Designing a minibinder for a DUF2769 domain-containing protein

The surface this binder covers combines helices near both ends of the target chain with the loops beside them, offering aromatic rings, small nonpolar side chains and scattered charges. The target is a DUF2769 domain-containing protein from Methanomicrobiales, possibly just one domain of it, and the binder is a helical protein of 94 residues.

Target sequence: MDRFETFMTGFRSLGHGARAESLADLEPECCCPECPTYNDCTEGAGERLYCLVGRSFGCVTEDLGCVCPGCAVHRELDLQYRDYCLKGPEAARRYERSLP

Starting binder: GLLFLLENVSEEELEELTLEELKVIANAIWAGNRIKEKGYSEEEILKMVKFWYDESYKDLDISSEEFIRIVLSGVKNGDMKIFKAVLRRIRELQ

A model of the two together, with the target as the first chain:
């Protein structure tokens, strides 16, 4: 079980409000605002942590480069993918990988 | 199969949803359509939608039954009307 699976196991046990606090604790470590793909639309909307919360709709339309492999959140949670803002969050991509 | 999943979803129902609920719904519809395009069954699509509800990073005010109904109404064979309505509502609230 890698650190992402450990995190999600704990995350699933959290009640109302506590999940949001868990994500808020990670926001300062999120490198999305420094990404070449991040833009005025994503900044104005406060989009962050696509790797956990899901892809962007509307604001991100093209991949101009990805910094996810160098992100502290990516390292801390043993994340395995990139381009989450366009391709969806880690949990969903792992779920789809498990499909026959 | 899942014929009960053909119930219409009104724009009024979408207007009652929070921004966070709409974002989870949009992601679930998008993911459901992705695996539908790969040829997965309606049962596998339902499992994916349930996964998104269970894995939500926020507590959702809507029930799992209502979430599933809305999401599966957006997952379809080429008419993306519900998905576009959800995205339009997100844009309005941001």
């Amino acid at each position: 079980m890698d650190r992402f699976e450990t995190f999600m196991t704990g995350f699933r046990s959290l009640g109302h409000g506590a999940r949001a606090e868990s994500l808020a604790d990670l926001e300062p470590e999120c490198c999305c605002p420094e990404c070449p793909t991040y833009n005025d639309c994503t900044e104005g909307a406060g989009e962050r942590l696509y790797c956990l919360v899901g892809r962007s709709f509307g604001c991100v339309t093209e991949d101009l480069g990805c910094v996810c492999p160098g992100c502290a959140v990516h390292r801390e949670l043993d994340l395995q993918y990139r381009d989450y803002c366009l391709k969806g969050p880690e949990a969903a991509r792992r779920y789809e990988r498990s499909l026959p | 199969g899942l014929l009960f999943l053909l119930e219409n979803v009104s724009e009024e129902e979408l207007e009652e949803l929070t921004l966070e609920e709409l974002k989870v719904i949009a992601n679930a519809i998008w993911a459901g359509n992705r695996i539908k395009e790969k040829g997965y069954s309606e049962e596998e699509i339902l499992k994916m939608v349930k996964f998104w509800y269970d894995e939500s990073y926020k507590d959702l005010d809507i029930s799992s039954e209502e979430f599933i109904r809305i999401v599966l109404s957006g997952v379809k064979n080429g008419d993306m009307k519900i998905f576009k309505a959800v995205l339009r509502r997100i844009r309005e609230l941001q």

Nothing here was measured: structures and binding effects alike are computational predictions. Each round makes substitutions in the best design so far and is compared with it.

1. True or false: A26V with L87K would raise the binder's predicted affinity. False; it falls sharply. Binder Ala26, in helix 2, and Leu87, in helix 5, both rest against target Phe57. Valine keeps that contact, but lysine gives it up and brings a positive charge near target Arg55. Binder Phe83 also leaves the ring. Repulsion and lost nonpolar cover are plausible causes, though the valine may contribute. The starting design stays.

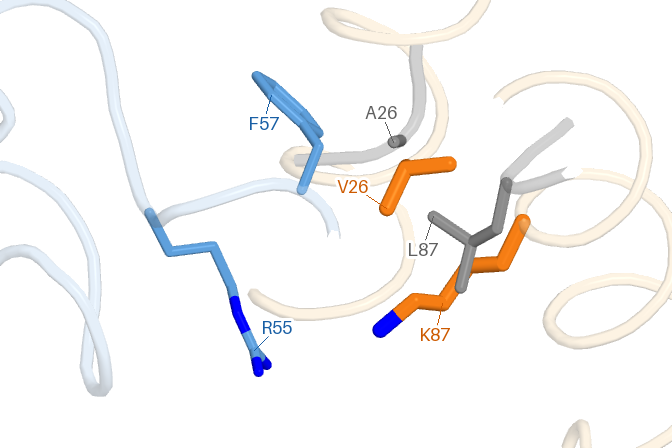
L87K and A26V beside target Arg55 and Phe57, with old side chains in gray, new ones in orange and target residues in blue. Each close-up shows one of several predicted models, with close polar atoms joined by dashes; only those that persist from model to model count as bonds in the text.

2. If A26D and E55K were adopted, would they be worth keeping? No, predicted binding declines steeply. Originally, binder Ala26 touches target Phe57, and binder Glu55, in helix 3, forms a salt bridge with target Arg12. The variant cannot be placed reliably, so its contacts are unknown. A carboxylate against an aromatic ring and a lysine facing an arginine could each be unfavorable.

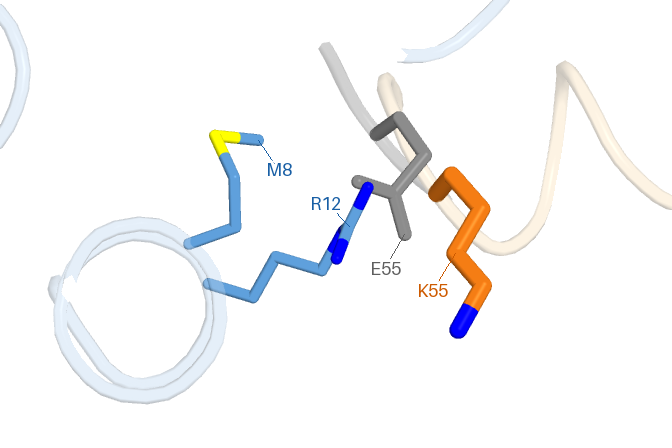
E55K with target Met8 and Arg12.

3. Might the variant with R34F and E55D be expected to bind more poorly? Yes, much more poorly. Phenylalanine cannot reproduce the salt bridge from binder Arg34, in helix 2, to target Glu96. Aspartate keeps the charge that binder Glu55 offers target Arg12, but has a shorter reach. The modelled complex is too uncertain to show what either new residue does.

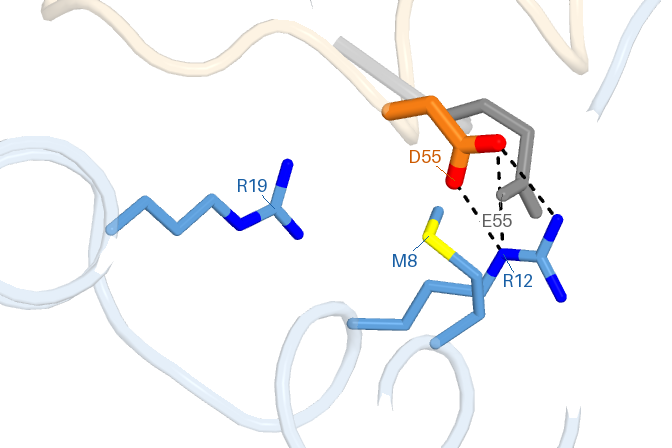
E55D with target Met8, Arg12 and Arg19.

4. If R34H and Q94F were made, would predicted binding suffer? Yes, severely. Binder His34 touches and hydrogen-bonds to target Glu96, but the salt bridge is gone, as suits a mostly neutral side chain. At the binder's tail, Gln94 only grazes target Ala45 and Glu47, whereas phenylalanine settles against Ala45. The lost charge pairing may outweigh that gain, although neither substitution is tested alone.

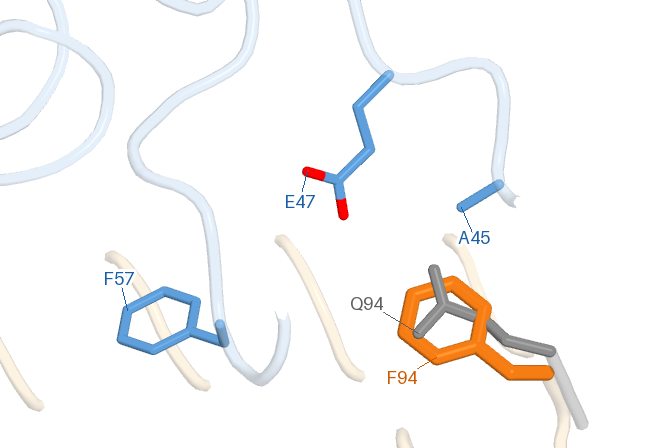
Q94F with target Ala45, Glu47 and Phe57.

5. True or false: D54S with F83A would boost computed affinity. False; it stays about level. In binder helix 3, Asp54 scarcely reaches target Arg19, while Ser54 makes a backbone hydrogen bond to it. Binder Ser56 gains another, to target His16. In binder helix 5, alanine loses the contact Phe83 has with target Phe57. Gains and losses may cancel, and the starting design remains the best so far.

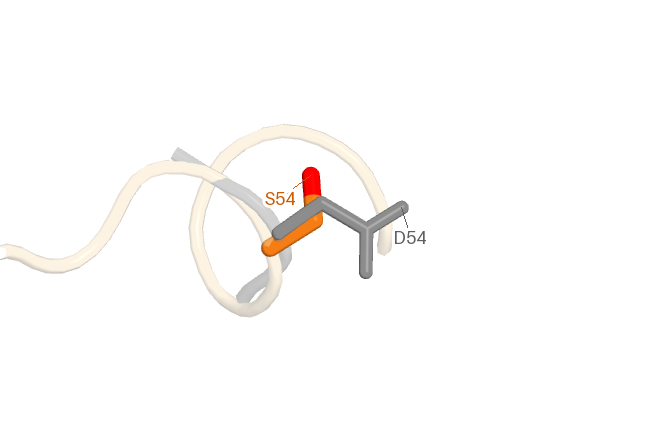
D54S, with no target residue near enough to be drawn.

6. If M48I and W52L were adopted, would they be worth keeping? Not especially; predicted binding barely changes. Both lie in binder helix 3. Isoleucine fits against target Tyr95 and Glu96 as methionine does. Trp52 lies on target Pro89 and Ala92, while the smaller leucine only brushes Ala92. The full tryptophan ring seems dispensable in this pairing, but neither substitution is carried forward.

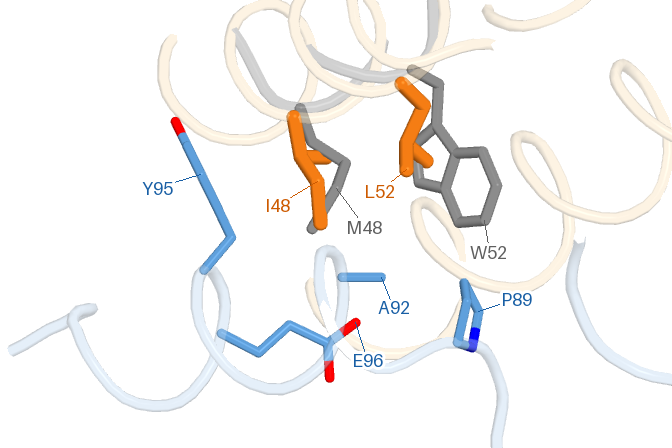
M48I and W52L with target Pro89, Ala92, Tyr95 and Glu96.

7. Might the variant with W30H and F51E be expected to bind more poorly? Yes, poorer binding is expected. Binder Trp30, in helix 2, spans target Arg55, Phe57, Lys87 and Gly88. Histidine adds a hydrogen bond to Arg55 and still meets Phe57, but misses Lys87 and Gly88. Binder Phe51, in helix 3, covers target Ala91, Ala92 and Tyr95, whereas glutamate just skims Tyr95. Both substitutions shrink the packed surface, which probably explains the decline.

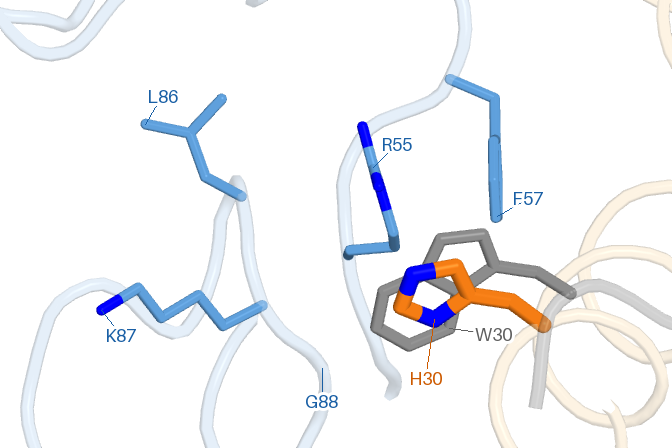
W30H with target Arg55, Phe57, Lys87 and Gly88.

8. If D54P and D59Y were made, would binding suffer in the model? Yes, it would. Binder Asp59, in the loop after helix 3, hydrogen-bonds to both the side chain and backbone of target His16. Tyrosine has only a backbone bond there and leans on target Arg19. Binder Pro54 loses aspartate's faint contact with Arg19 and, lacking an amide hydrogen, may disturb the helix. Consistent with that, binder Phe51 leaves target Ala91, and binder Ser56 loses its bond to Arg19.

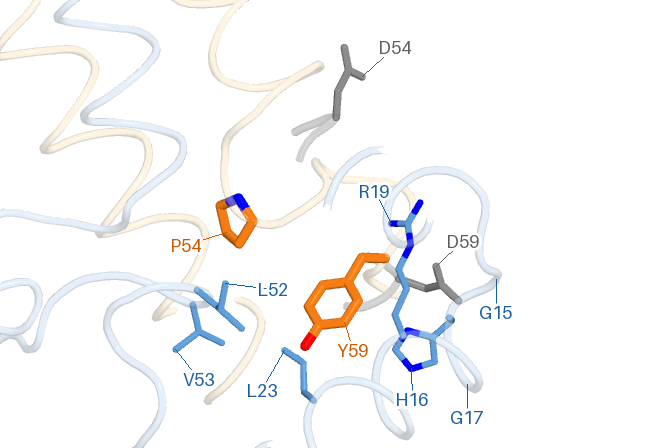
D59Y and D54P with target His16, Gly17 and Arg19.

9. True or false: F51E with Y53Q would increase predicted affinity. False; it drops a long way. Binder Glu51 still lies against target Tyr95 but abandons Ala91 and Ala92, whose methyl groups offer a carboxylate no partner. Binder position 53, also in helix 3, makes no lasting target contact as either residue. Any effect it has, perhaps on the binder's own fold, is invisible in these contacts.

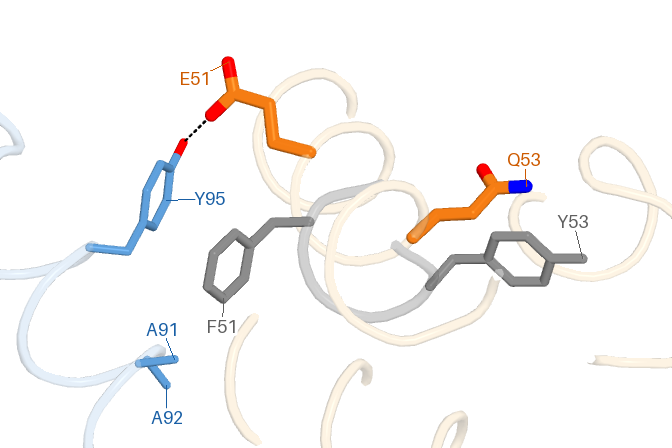
F51E and Y53Q with target Ala91, Ala92 and Tyr95.

10. If E55L and L60Y were adopted, would they be worth keeping? Yes, predicted binding improves. Binder position 55 trades its salt bridge with target Arg12 for a nonpolar contact with target Ala91. In the binder's loop, Leu60 stays clear of the target, while Tyr60 lightly touches target His16. Binder Tyr57 also gains contact with target Arg19. Better packing may more than repay the lost salt bridge, though the credit belongs to the pair. Both enter the best design so far.

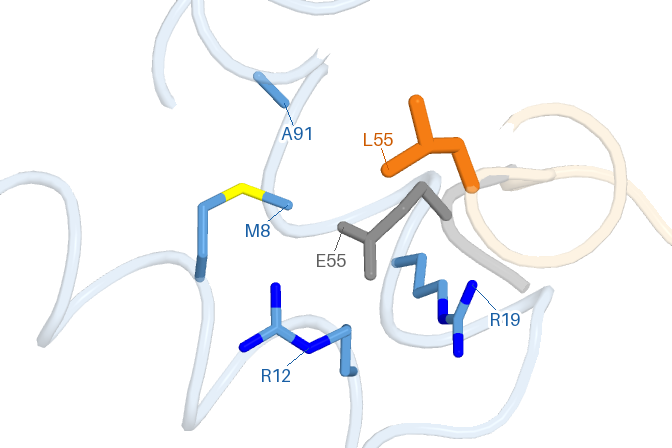
E55L with target Met8, Arg12, Arg19 and Ala91.

11. Might the variant with W30P and D54E be expected to bind more poorly? Yes, it should bind less well. Proline surrenders everything binder Trp30 touches, from target Arg55 and Phe57 to Lys87 and Gly88, and may kink helix 2. Neighboring binder Asn27 leaves target Gly54. Binder Asp54, which now has a backbone hydrogen bond to target Arg19, becomes a glutamate that only grazes Arg12 and Arg19. Both sites loosen, so the blame cannot be divided.

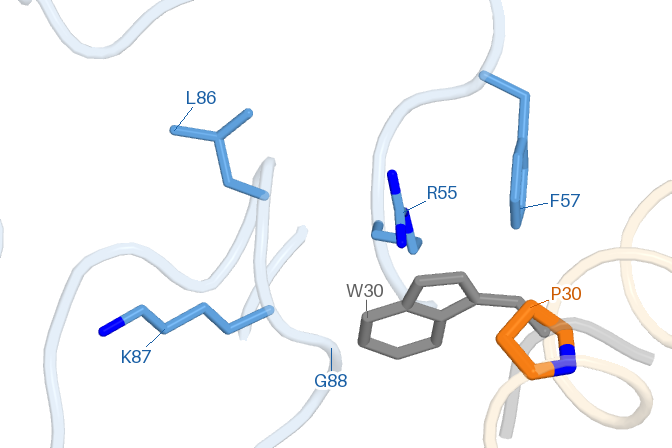
W30P with target Arg55, Phe57, Lys87 and Gly88.

12. If R34K and F51I were made, would predicted binding suffer? No, it would improve. Binder Lys34 preserves the salt bridge to target Glu96, and binder Ile51 covers target Ala91, Ala92 and Tyr95 as phenylalanine did. Binder Leu55 leaves Ala91, but binder Glu44 gains a backbone hydrogen bond to Tyr95 and contact with target Leu99, and binder Lys47 meets Tyr95. The smaller side chains may let helix 3 seat more closely. Both join E55L and L60Y in the best design so far.

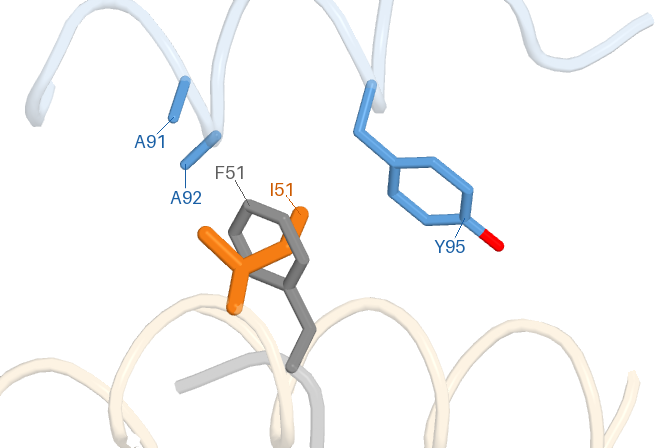
F51I with target Ala91, Ala92 and Tyr95.

13. True or false: W30Q with L55D would strengthen modelled binding. False; it weakens greatly. Binder Leu55, now resting on target Pro89, becomes an aspartate that touches target Met8 and forms a salt bridge with Arg12. Binder Gln30, however, holds none of tryptophan's contacts. The binder shifts, pulling its Ala26 off target Phe57 and its Asn27 off target Gly54 and Arg55. The restored salt bridge apparently cannot make up for this dislodging of helix 2.

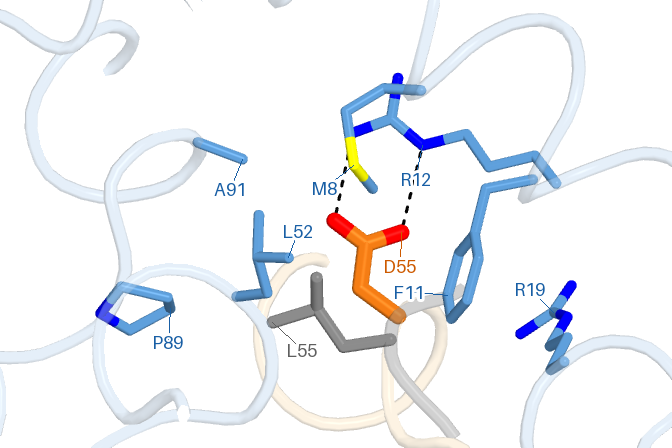
L55D with target Met8, Arg12 and Pro89.

14. If D59N and F83V were adopted, would they be worth keeping? No, computed binding falls heavily. Binder Asp59 now hydrogen-bonds to the backbone of target Gly17, and asparagine bonds to His16 instead. Binder Val83 loses phenylalanine's contact with target Phe57. Binder Asp54 also loses the salt bridge it has acquired with target Arg12, and binder Tyr57 its backbone bond with target Ala20. Since F83A was tolerated in round 5, in a different setting, these contacts do not fully explain so large a fall.

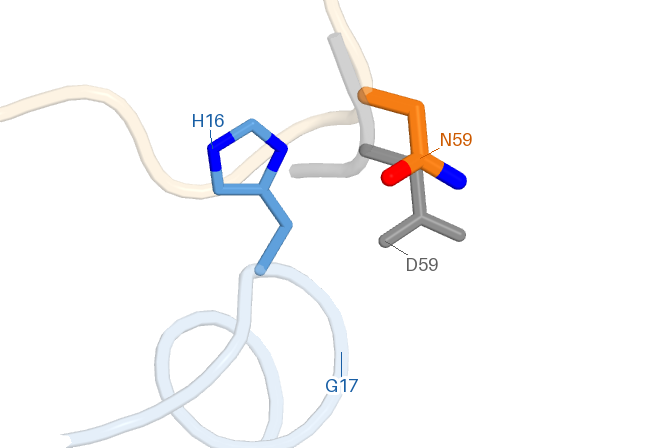
D59N with target His16 and Gly17.

15. Might the variant with I35V and Y57Q be expected to bind more poorly? Yes, weaker binding is predicted. In binder helix 2, Ile35 reaches target Glu96 and Leu99, but the shorter valine reaches only Leu99. In the binder's loop, Gln57 keeps tyrosine's contacts with target Arg19, Ala20 and Leu23, yet loses Val53 and the backbone bond to Ala20. Binder Ile51 and Trp52 also leave target Ala92. Thinner nonpolar packing is a likely cause.

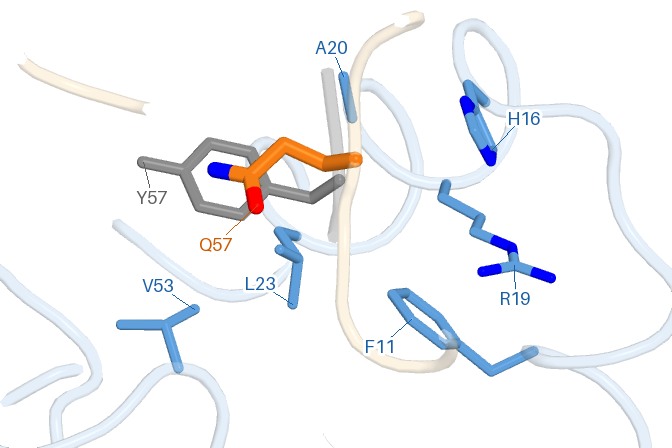
Y57Q with target Arg19, Ala20, Leu23 and Val53.

16. If Y57F and L87Y were made, would predicted binding suffer? Yes, it would decline. Binder Phe57 retains tyrosine's packing against target Arg19, Ala20, Leu23 and Val53, but the backbone bond to Ala20 disappears, as does the salt bridge from binder Asp54 to target Arg12. Binder Tyr87 keeps leucine's contact with target Phe57 and adds Gly58. The missing hydroxyl might subtly reposition the loop, or the bulkier Tyr87 might nudge the whole binder.

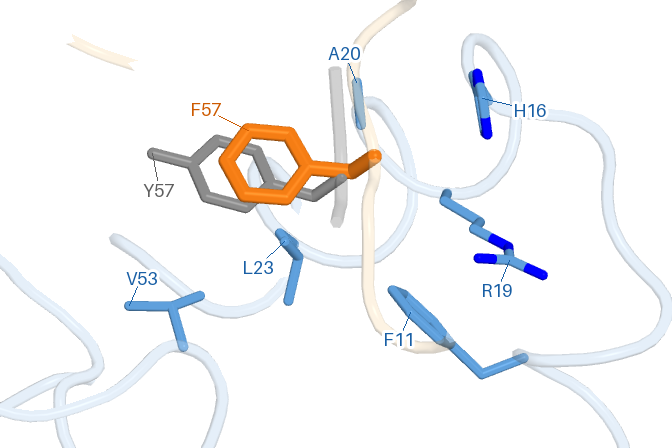
Y57F with target Arg19, Ala20, Leu23 and Val53.

17. True or false: I51E with D59G would lift predicted affinity. False; it plunges. Binder Glu51 loses isoleucine's hold on target Ala91, Ala92 and Tyr95. Binder Glu44 releases Tyr95 and Leu99, and binder Lys38 loses a salt bridge to target Glu96. Binder Gly59 gives up the bond to target Gly17 and merely skirts His16 and Arg19. With rounds 7 and 9, this suggests that the alanine patch resists a negative charge.

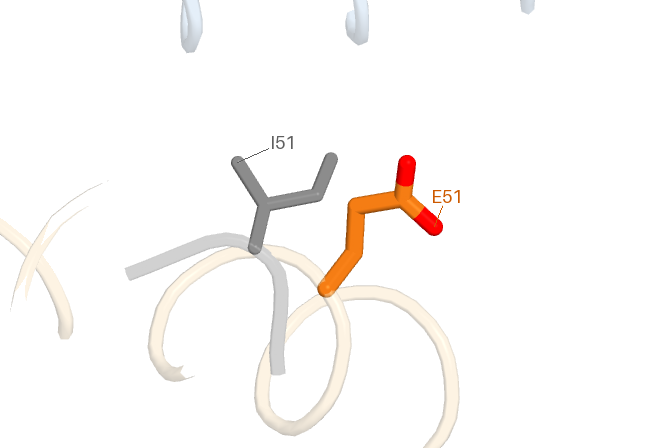
I51E, with the old binder laid onto the new pose and no target residue close enough to be drawn.

18. If S56G and D59K were adopted, would they be worth keeping? Not especially; modelled binding is about the same. Binder Ser56 hydrogen-bonds to target His16, and glycine uses its backbone to bond to His16 and Arg19. Binder Lys59 lies against His16 instead of bonding to target Gly17. The links from binder Asp54 to target Arg12 and from binder Tyr57 to the Ala20 backbone vanish, so neither seems essential. The loop's new contacts may compensate, and the best design so far is unchanged.

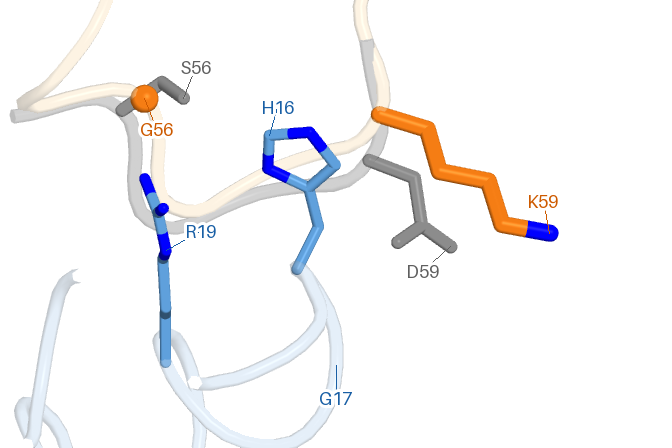
S56G and D59K with target His16, Gly17 and Arg19.

19. Might the variant with N27S and E44D be expected to bind more poorly? Yes, the prediction is for poorer binding. Binder Asn27 touches target Gly54 and Phe57 and hydrogen-bonds to the backbone of Arg55, while the shorter serine keeps only Phe57. In binder helix 3, Asp44 preserves glutamate's contacts with target Tyr95 and Leu99. The binder's Asp54 salt bridge and Tyr57 backbone bond lapse again, but round 18 tolerated that, which makes the shortened side chain at 27 the likelier cause.

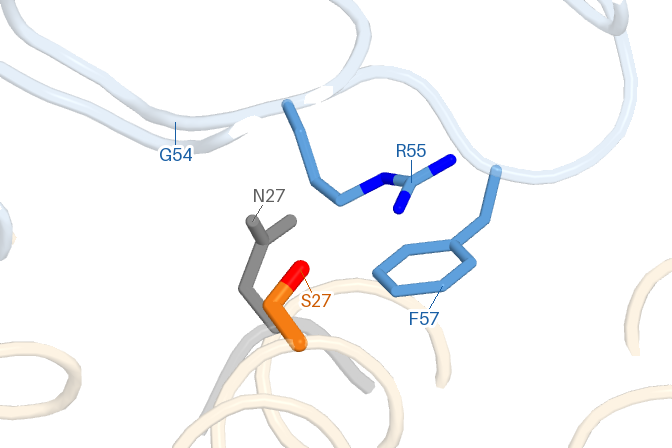
N27S with target Gly54, Arg55 and Phe57.

The best design overall comes from round 12 and carries R34K, F51I, E55L and L60Y. It is predicted to bind better than the start, with a confidently modelled interface.

Final binder: GLLFLLENVSEEELEELTLEELKVIANAIWAGNKIKEKGYSEEEILKMVKIWYDLSYKDYDISSEEFIRIVLSGVKNGDMKIFKAVLRRIRELQ

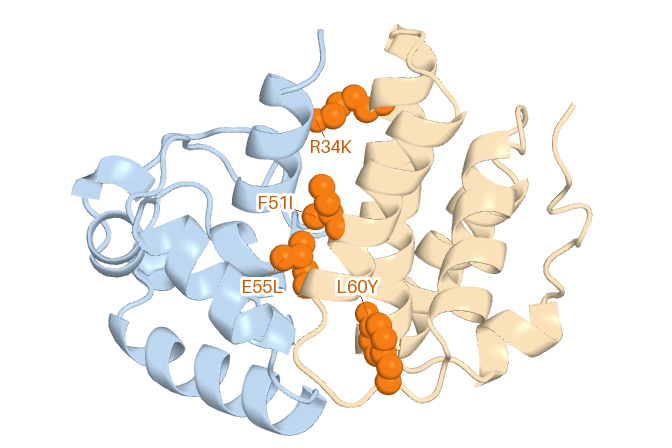
The final complex, with the target in pale blue, the binder in pale orange and the side chains that differ from the start as orange spheres.

Because substitutions came in pairs, what this target wants from any one position is an inference. Around target Phe57, the predictions favor a broad tryptophan at binder position 30, an asparagine at 27 that reaches the target backbone, and nonpolar Ala26 and Leu87. Along the target's last helix, they favor a positive side chain at binder position 34 facing Glu96, with hydrophobic residues at 35, 48 and 51. Near target Pro89 and Ala91, they favor leucine at binder position 55, introduced together with Tyr60. Against target Ala20, Leu23 and Val53, they favor tyrosine at 57.

Binder positions 52, 56 and 59 allow some variation with little predicted cost, depending on the accompanying change. The predictions argue against glutamate at 51, charges beside target Phe57, a neutral residue at 34, a smaller one at 30, and proline within the contacting helices.